Student: What surface does this antibody Fv cover on its target, an NlpC/P60 domain-containing protein from Coriobacteriales?
Target: MADSPRAEDAPDPETERLRRLEVLLARRGLPMRRLATGRGHVPEELASASRDQRSLVVHAKGFPWPGPNGCAAWVEGVFQWFGLGLERGDARALYERHCTLTDPGDLRVGMIVAVPRCPASPQAARHGHVGIYVGDGMVMDSADHGVRTVPLALWYGAYGAWEQPRWGWMRGVALA
Starting design: VH: EVQLVESGGGLVQPGGSLRLSCAASGFTVSDSFIHWVRQAPGKGLEWVGWILDYLGMKDYADSVKGRFTISADTSKNTAYLQMNSLRAEDTAVYYCARGDSGLGYWGQGTLVTVSS VL: DIQMTQSPSSLSASVGDRVTITCRASQDIDYLLAWYQQKPGKAPKLLIYSADNLQSGVPSRFSGSGSGTDFTLTISSLQPEDFATYYCQQSAIAPLTFGQGTKVEIK

Backbone model:
């Protein structure tokens, strides 16, 4: 990555990432959906996921908001509640330890999605940002006003301006 | 071997305060979900709250919120339940427990009696 | 809050009987449900977690099933040491709530 083409000669990284996400959704034949109100709606990708993948998403939906600037703490708490064990660090640390994938075709329900730094805030510039992919093009994360579910394309645009987002299995443990 | 031992129960008047301890061995308290669960005499189990100390996170049942505080002391590997403004309905055996998807490890319990 | 309703509240059975206890959640909890056994004067003991996973050291005559809102604990062949009260508990969202309990008495 350090030896990649010079930045001034390359396409805008955010535009390329958004294009890859559009391709992912099209290739899978999965519509981009917002979750229905409440727990009565289950997205098609999530509905067909493994028991462990679905369980992780249920834990994410039930785990409390840790307050502002808690994106990594929320993710760490969700996975520990799920039973995957203790993980420490900020979003940059989680990115560096667990996130090696960049291809949208490799993204799976229950993977974390992270950047090691981004321009969204002074804290995110230093510590990065991280969320959990919950299927059907949606990411859950902890933001300044609560835990939210947002389209991956919007997440990518919000946090991917400086560094290419990566994804991977927390602690290297595949759920599928 | 994982063990949890509660202490600090006793008789206290309504409006009083009491601090319970949950001494742990075989694991690190600050790294685990530590729960408090109580059982009134002849009644069922009621969850009181939990702490996940290394992330600075806690949660409480509505019946105790504002009156009870869960904390942990890493140096003593011990969790605490500080109970203030006690009421007769707080009379129960108090258990501490460790777990996530299920509470797999429990202490023996300590009795708190709130009576005038 | 999620209410957990157990049925029956109590039962009597003979050694060797198949015993079934049910638990209903007031809303969908997927499979985030645990079962506990409690004997008089003792702390609860975890039997089943995540609806159907047997806890280590628990006899195989215990099994759990269900998802969503309806769950079942089954004891395939009741033993004298199974005299106890059984509780279900959801772990989907705080406050974590228990059923009211089912007392199993052996004839």
């Amino acid at each position: 990555m350090a030896d990649s083409p010079r930045a001034e000669d390359a396409p805008d990284p955010e535009t390329e990432r958004l294009r890859r996400l559009e391709v992912l959704l099209a290739r899978r034949g999965l519509p981009m959906r917002r979750l229905a109100t409440g727990r009565g709606h289950v997205p098609e990708e999530l509905a067909s996921a493994s028991r462990d993948q679905r369980s992780l998403v249920v834990h994410a939906k039930g785990f409390p908001w840790p307050g502002p600037n808690g994106c990594a703490a929320w993710v760490e708490g969700v996975f520990q509640w799920f039973g995957l064990g203790l993980e420490r660090g900020d979003a940059r640390a989680l990115y560096e330890r667990h996130c090696t994938l960049t291809d949208p075709g490799d993204l799976r329900v229950g993977m974390i999605v992270a950047v090691p730094r981004c321009p969204a805030s002074p804290q995110a510039a230093r510590h990065g940002h991280v969320g959990i992919y919950v299927g059907d093009g949606m990411v859950m994360d902890s933001a300044d006003h609560g835990v939210r579910t947002v389209p991956l394309a919007l997440w990518y645009g919000a946090y991917g301006a400086w560094e290419q987002p990566r994804w991977g299995w927390m602690r290297g443990v595949a759920l599928a | 071997e994982v063990q949890l031992v509660e202490s600090g129960g006793g008789l206290v008047q309504p409006g009083g305060s009491l601090r319970l301890s949950c001494a742990a061995s075989g694991f690190t308290v600050s790294d685990s979900f530590i729960h408090w669960v109580r059982q009134a005499p002849g009644k069922g189990l009621e969850w009181v709250g939990w702490i996940l100390d290394y992330l600075g996170m806690k949660d409480y049942a509505d019946s105790v919120k504002g009156r009870f505080t869960i904390s942990a002391d890493t140096s003593k590997n011990t969790a605490y339940l500080q109970m203030n403004s006690l009421r007769a309905e707080d009379t129960a055996v108090y258990y501490c427990a460790r777990g996530d998807s299920g509470l797999g490890y429990w202490g023996q319990g300590t009795l708190v009696t709130v009576s005038s | 809050d999620i209410q957990m309703t157990q049925s029956p509240s109590s039962l009597s059975a003979s050694v060797g009987d198949r015993v079934t206890i049910t638990c209903r959640a007031s809303q969908d909890i997927d499979y985030l449900l645990a079962w506990y056994q409690q004997k008089p004067g003792k702390a609860p003991k975890l039997l089943i977690y995540s609806a159907d996973n047997l806890q280590s050291g628990v006899p195989s005559r215990f099994s759990g099933s269900g998802s969503g809102t309806d769950f079942t604990l089954t004891i395939s062949s009741l033993q004298p040491e199974d005299f106890a009260t059984y509780y279900c508990q959801q772990s989907a969202i705080a406050p974590l709530t228990f059923g009211q309990g089912t007392k199993v008495e052996i004839k």

Tutor: It covers two helical stretches and adjoining loops, where the target's F63 and W81 lie between R51 on the light-chain side and R88 on the heavy-chain side. Numbering is sequential along each chain, not an antibody scheme. All structures, and every gain, loss or tie in binding, are computed rather than measured.

Student: What does light-chain Y31→S do? The tyrosine rests against the target's R51.

Tutor: Predicted binding is essentially unchanged, so the starting design remains the parent. Serine only grazes R51, suggesting that the ring contributes little.

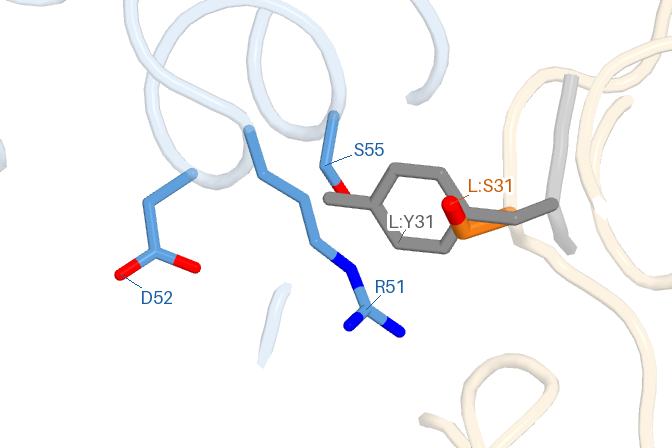
Light-chain Y31→S near target R51, D52 and S55, with the old side chain gray, the new one orange and target residues blue. The close-ups each come from a single predicted structure, whose polar contacts are dashed; the text goes by what most predictions agree on, which may be fewer bonds.

Student: And light-chain D28→K, where the aspartate has no steady target contact?

Tutor: It scores level with the parent and is set aside. Lysine finds no lasting partner either, probably why reversing the charge matters so little.

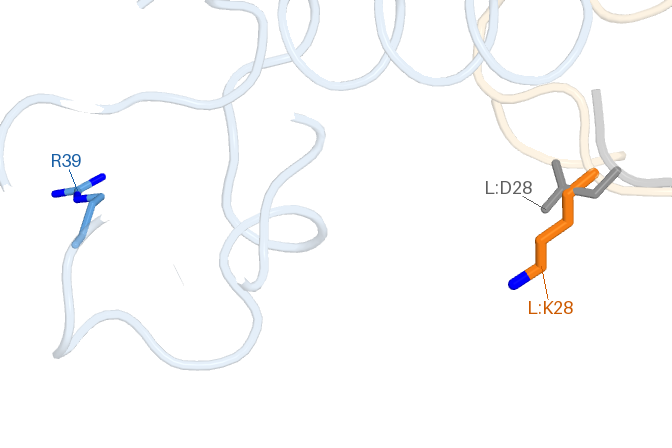
Light-chain D28→K with target R39.

Student: What about heavy-chain S101→E with light-chain I29→F/A92→P? S101 brushes the target's H59, W81 and F82, A92 brushes its G62, and I29 has no steady contact.

Tutor: This variant scores far below the parent. P92 meets target V58 and H59, E101 grazes W81 and F82, and F29 finds no partner. Heavy-chain Y54 loses its hydrogen bonds. An unpaired charge or a reshaped loop could be responsible, but no swap is isolated.

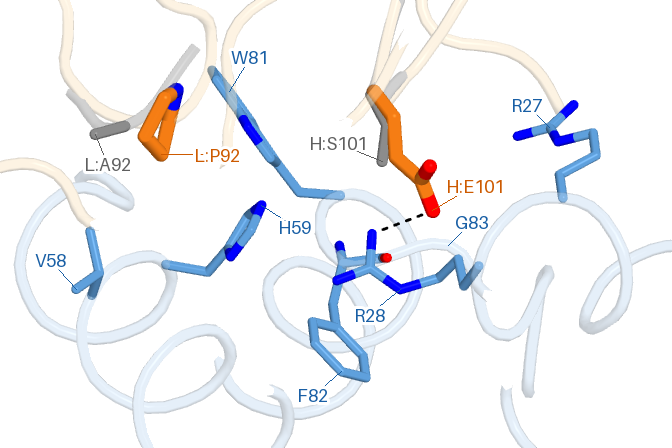
Heavy-chain S101→E and light-chain A92→P near target V58, H59, W81 and F82, with the old binder laid onto the new pose.

Student: How does heavy-chain Y54→N/D100→N with light-chain Y31→S fare? Y54 lies against target L86 and R88 and hydrogen-bonds to Q80 and the E87 backbone. D100 touches the target's W81, and Y31 its R51.

Tutor: The combination is predicted to improve binding and becomes the parent. N54 keeps only R88, and S31 grazes R51. N100 still touches W81 and adds hydrogen bonds to the target backbone at Q80 and W81. An amide can donate to backbone carbonyls where a carboxylate cannot, which may help, though the swaps share the credit.

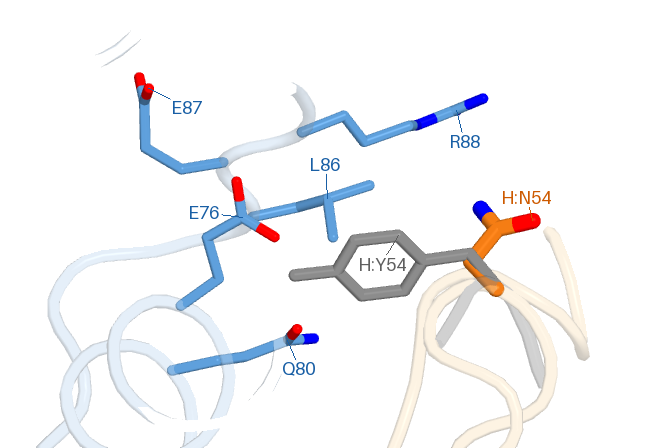
Heavy-chain Y54→N near target Q80, L86, E87 and R88.

Student: Heavy-chain F33 nestles among the target's F63, Q80 and W81. What happens with F33→L?

Tutor: That is predicted to impair binding greatly, so phenylalanine stays. Leucine reaches only W81, and both heavy-chain H35 and light-chain S91 lose their contacts with that tryptophan. The broad, flat ring seems to fill this aromatic patch in a way leucine cannot.

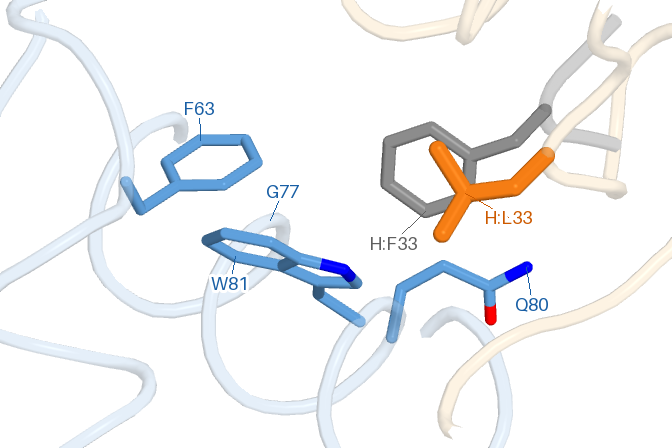
Heavy-chain F33→L near target F63, G77, Q80 and W81.

Student: Consider light-chain D30→E/D52→G/I93→V. D30 touches target V58, D52 forms a salt bridge with target R51, and I93 sits against target G62.

Tutor: It scores below the parent and is dropped. E30 keeps V58, but G52 gives up the salt bridge and V93 hardly reaches G62. The missing charge pair is a plausible cause, though it is not tested alone.

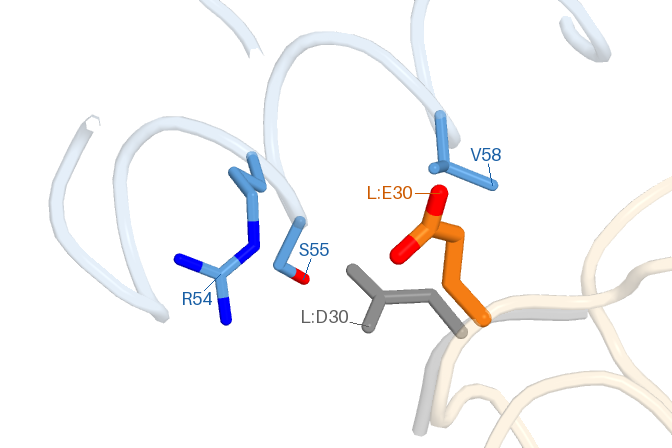
Light-chain D30→E near target R54, S55 and V58.

Student: And heavy-chain L52→T/N100→E with light-chain L32→P? L52 leans on the target's Q80, N100 bonds to its Q80 and W81 backbone, and L32 covers its V58 and H59.

Tutor: Predicted binding falls sharply, and the parent stands. T52 scarcely meets Q80, P32 keeps only H59, and E100 touches W81 without the hydrogen bonds. New bonds elsewhere, including a salt bridge from light-chain D30 to target R54, apparently cannot offset the lost packing and hydrogen-bond donor.

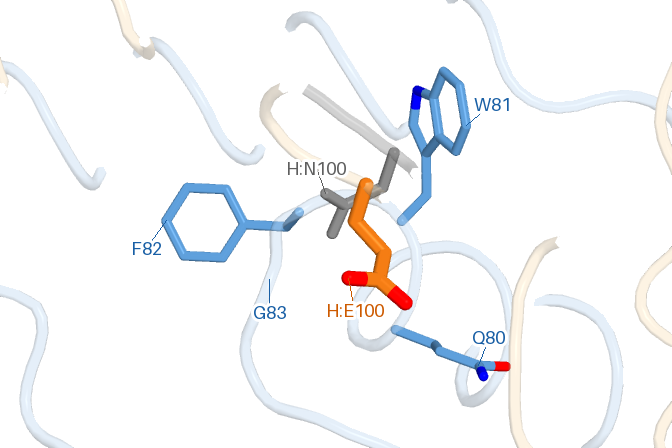
Heavy-chain N100→E near target Q80, W81, F82 and G83.

Student: Heavy-chain S32 only skims the target's Q80. What does S32→Y do?

Tutor: It scores above the parent and is carried forward. Tyrosine also just skims Q80, while contact with target L86 passes from heavy-chain D31 to L55. These contacts do not explain the gain.

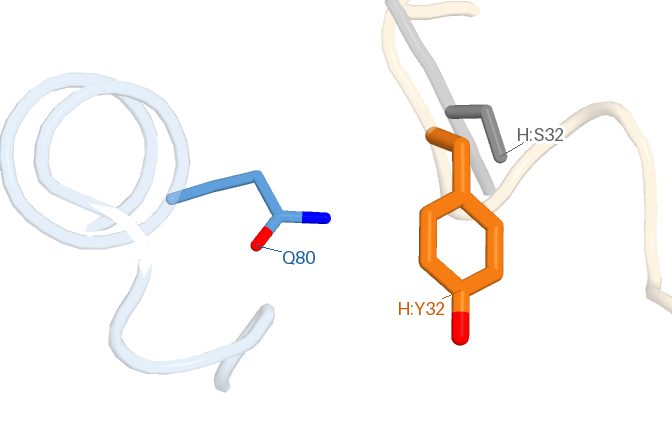
Heavy-chain S32→Y with target Q80.

Student: What about light-chain S91→N? The serine has a backbone hydrogen bond with the target's W81.

Tutor: The prediction hardly moves, so serine remains. Asparagine loses the bond and only brushes W81, suggesting that this bond is dispensable.

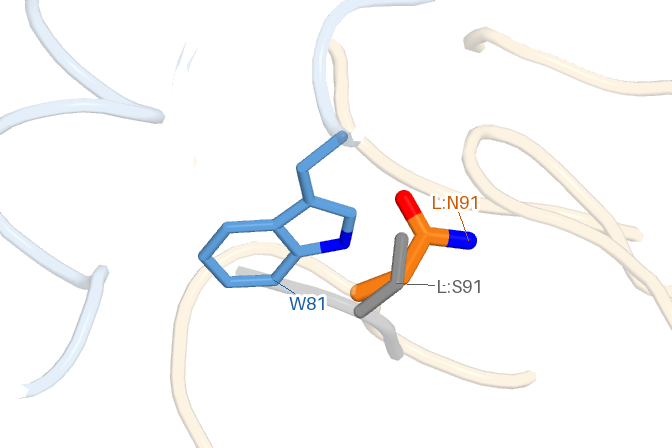
Light-chain S91→N with target W81.

Student: Suppose heavy-chain F33→L comes with light-chain S50→G/I93→Q. F33 contacts target F63, Q80 and W81, S50 has a backbone hydrogen bond with target R51, and I93 now just grazes target G62.

Tutor: The variant scores far below the parent and is discarded. L33 again holds only W81, G50 loses the R51 bond, and Q93 settles against G62. Heavy-chain N100 also loses its bond to target Q80. Since F33→L alone brings a large predicted loss, it is the likeliest cause.

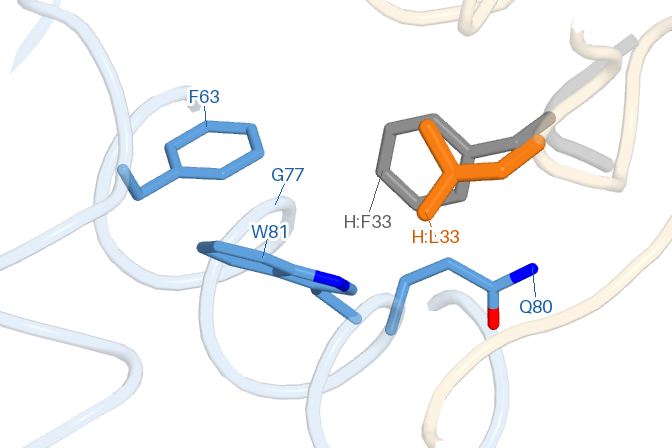
Heavy-chain F33→L near target F63, G77, Q80 and W81.

Student: How about heavy-chain S101→N? The serine lightly touches the target's H59 and W81.

Tutor: It roughly ties with the parent and is not kept. Asparagine hydrogen-bonds to target H59 and the F82 backbone, but those bonds may merely repay the cost of displacing water.

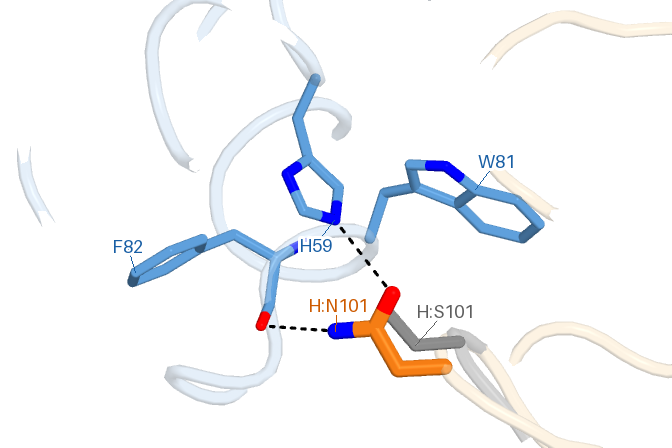
Heavy-chain S101→N near target H59, W81 and F82.

Student: And heavy-chain D31→E with light-chain S50→N/I93→L? D31 and S50 have backbone hydrogen bonds with target Q80 and R51 respectively, and I93 skims target G62.

Tutor: Binding is predicted to stay about the same, leaving the parent in place. Both bonds persist, and L93 rests against G62. Bonds made through the binder's backbone can survive a change of side chain, which may explain the tolerance.

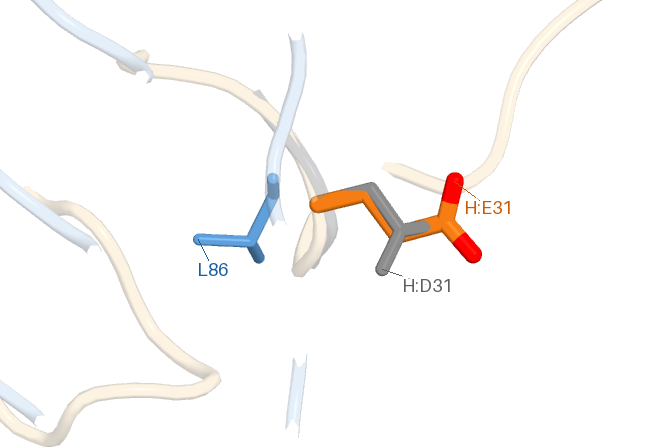
Heavy-chain D31→E with target L86.

Student: What of heavy-chain D31→N/S101→N with light-chain P95→R? D31 has that bond with target Q80, S101 brushes target H59 and W81, and P95 has no steady contact.

Tutor: Together they are predicted to improve binding, giving a new parent. N31 keeps the Q80 bond, N101 bonds to H59 and the F82 backbone, and R95 has no lasting partner. Light-chain A94, however, gains a backbone-to-backbone hydrogen bond with target G62, perhaps because removing the neighbouring proline frees the loop. S101→N alone is neutral, so the gain seems to need at least one other swap.

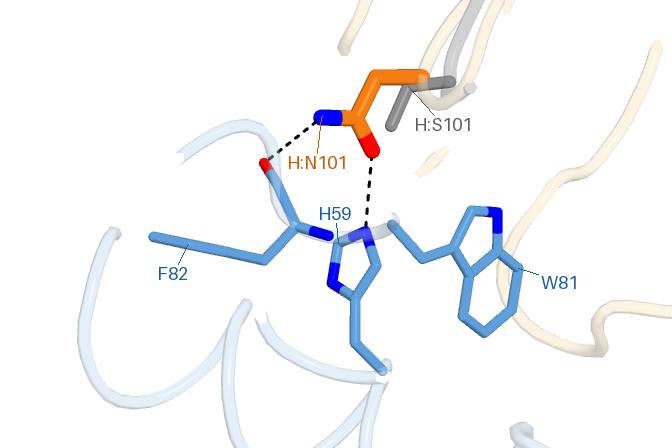
Heavy-chain S101→N near target H59, W81 and F82.

Student: How does heavy-chain L55→F with light-chain L32→D/S91→R fare? L55 touches the target's A73, E76, L86 and R88, L32 covers its V58 and H59, and S91 now only grazes its W81.

Tutor: It is predicted to impair binding severely and is dropped. F55 loses R88, D32 trades V58 for a hydrogen bond to target S55, and R91 bonds to the W81 backbone. Heavy-chain L52 and N100 both lose hold of target Q80. Added bulk and charge in a closely packed region may outweigh the new bonds.

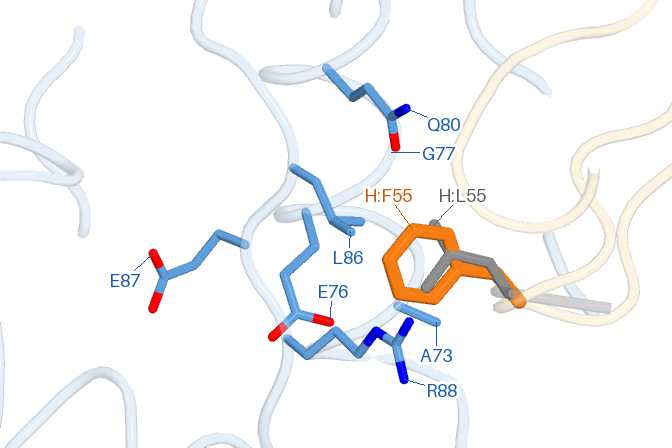
Heavy-chain L55→F near target A73, E76, L86 and R88.

Student: And heavy-chain N54→Q with light-chain D30→F/A92→N? N54 touches target L86 and R88, with a backbone hydrogen bond to the latter. D30 forms a salt bridge with target R54 and touches V58, while A92 skims target V58, G62 and W81.

Tutor: This scores on a par with the parent, which stays. Q54 preserves the same contacts, and N92 only brushes V58 and G62. F30 lies along R54, S55 and V58, so its packing may make up for the lost salt bridge.

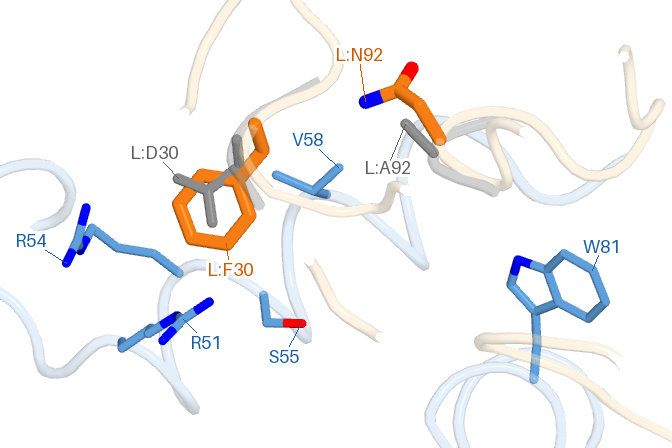
Light-chain D30→F/A92→N near target R54, S55, V58 and W81.

Student: Which design comes out best overall?

Tutor: The one carrying heavy-chain D31→N/S32→Y/Y54→N/D100→N/S101→N and light-chain Y31→S/P95→R. It scores far above the start, and its interface is predicted with confidence.
Final design: VH: EVQLVESGGGLVQPGGSLRLSCAASGFTVSNYFIHWVRQAPGKGLEWVGWILDNLGMKDYADSVKGRFTISADTSKNTAYLQMNSLRAEDTAVYYCARGNNGLGYWGQGTLVTVSS VL: DIQMTQSPSSLSASVGDRVTITCRASQDIDSLLAWYQQKPGKAPKLLIYSADNLQSGVPSRFSGSGSGTDFTLTISSLQPEDFATYYCQQSAIARLTFGQGTKVEIK

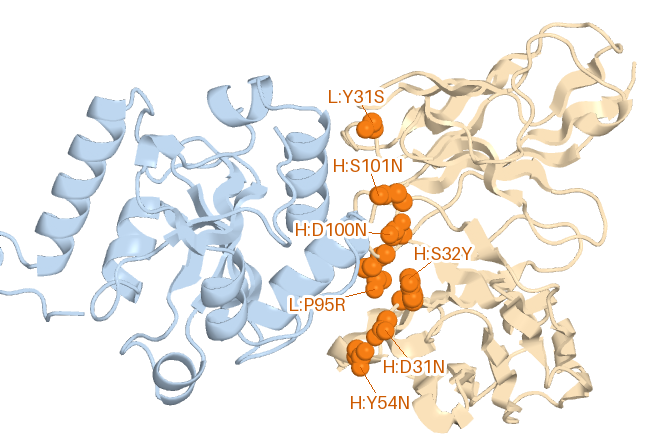
The whole final complex, with the target pale blue, the binder pale orange and side chains that differ from the start as orange spheres.

Student: So what does this target want from a binder?

Tutor: Most clearly, the predictions favor phenylalanine at heavy-chain 33, against the target's F63, Q80 and W81. Heavy-chain W50, L52, L55 and M57 supply the surrounding hydrophobic contacts, and tyrosine is favored at heavy-chain 32 for unclear reasons.

With support only from combined swaps, they favor neutral amides at heavy-chain 100 and 101, bonding to the target backbone from Q80 to F82, and asparagine at heavy-chain 31 and 54. The same caution applies to light-chain L32 over target V58 and H59, light-chain D52 paired with target R51, and light-chain R95 beside the backbone bond to target G62. Light-chain 28, 30 and 31 appear tolerant.

Above all, the predictions argue against shrinking heavy-chain F33 to leucine. More tentatively, they disfavor glutamate at heavy-chain 100 or 101, proline or aspartate at light-chain 32, and giving up the salt bridge to target R51.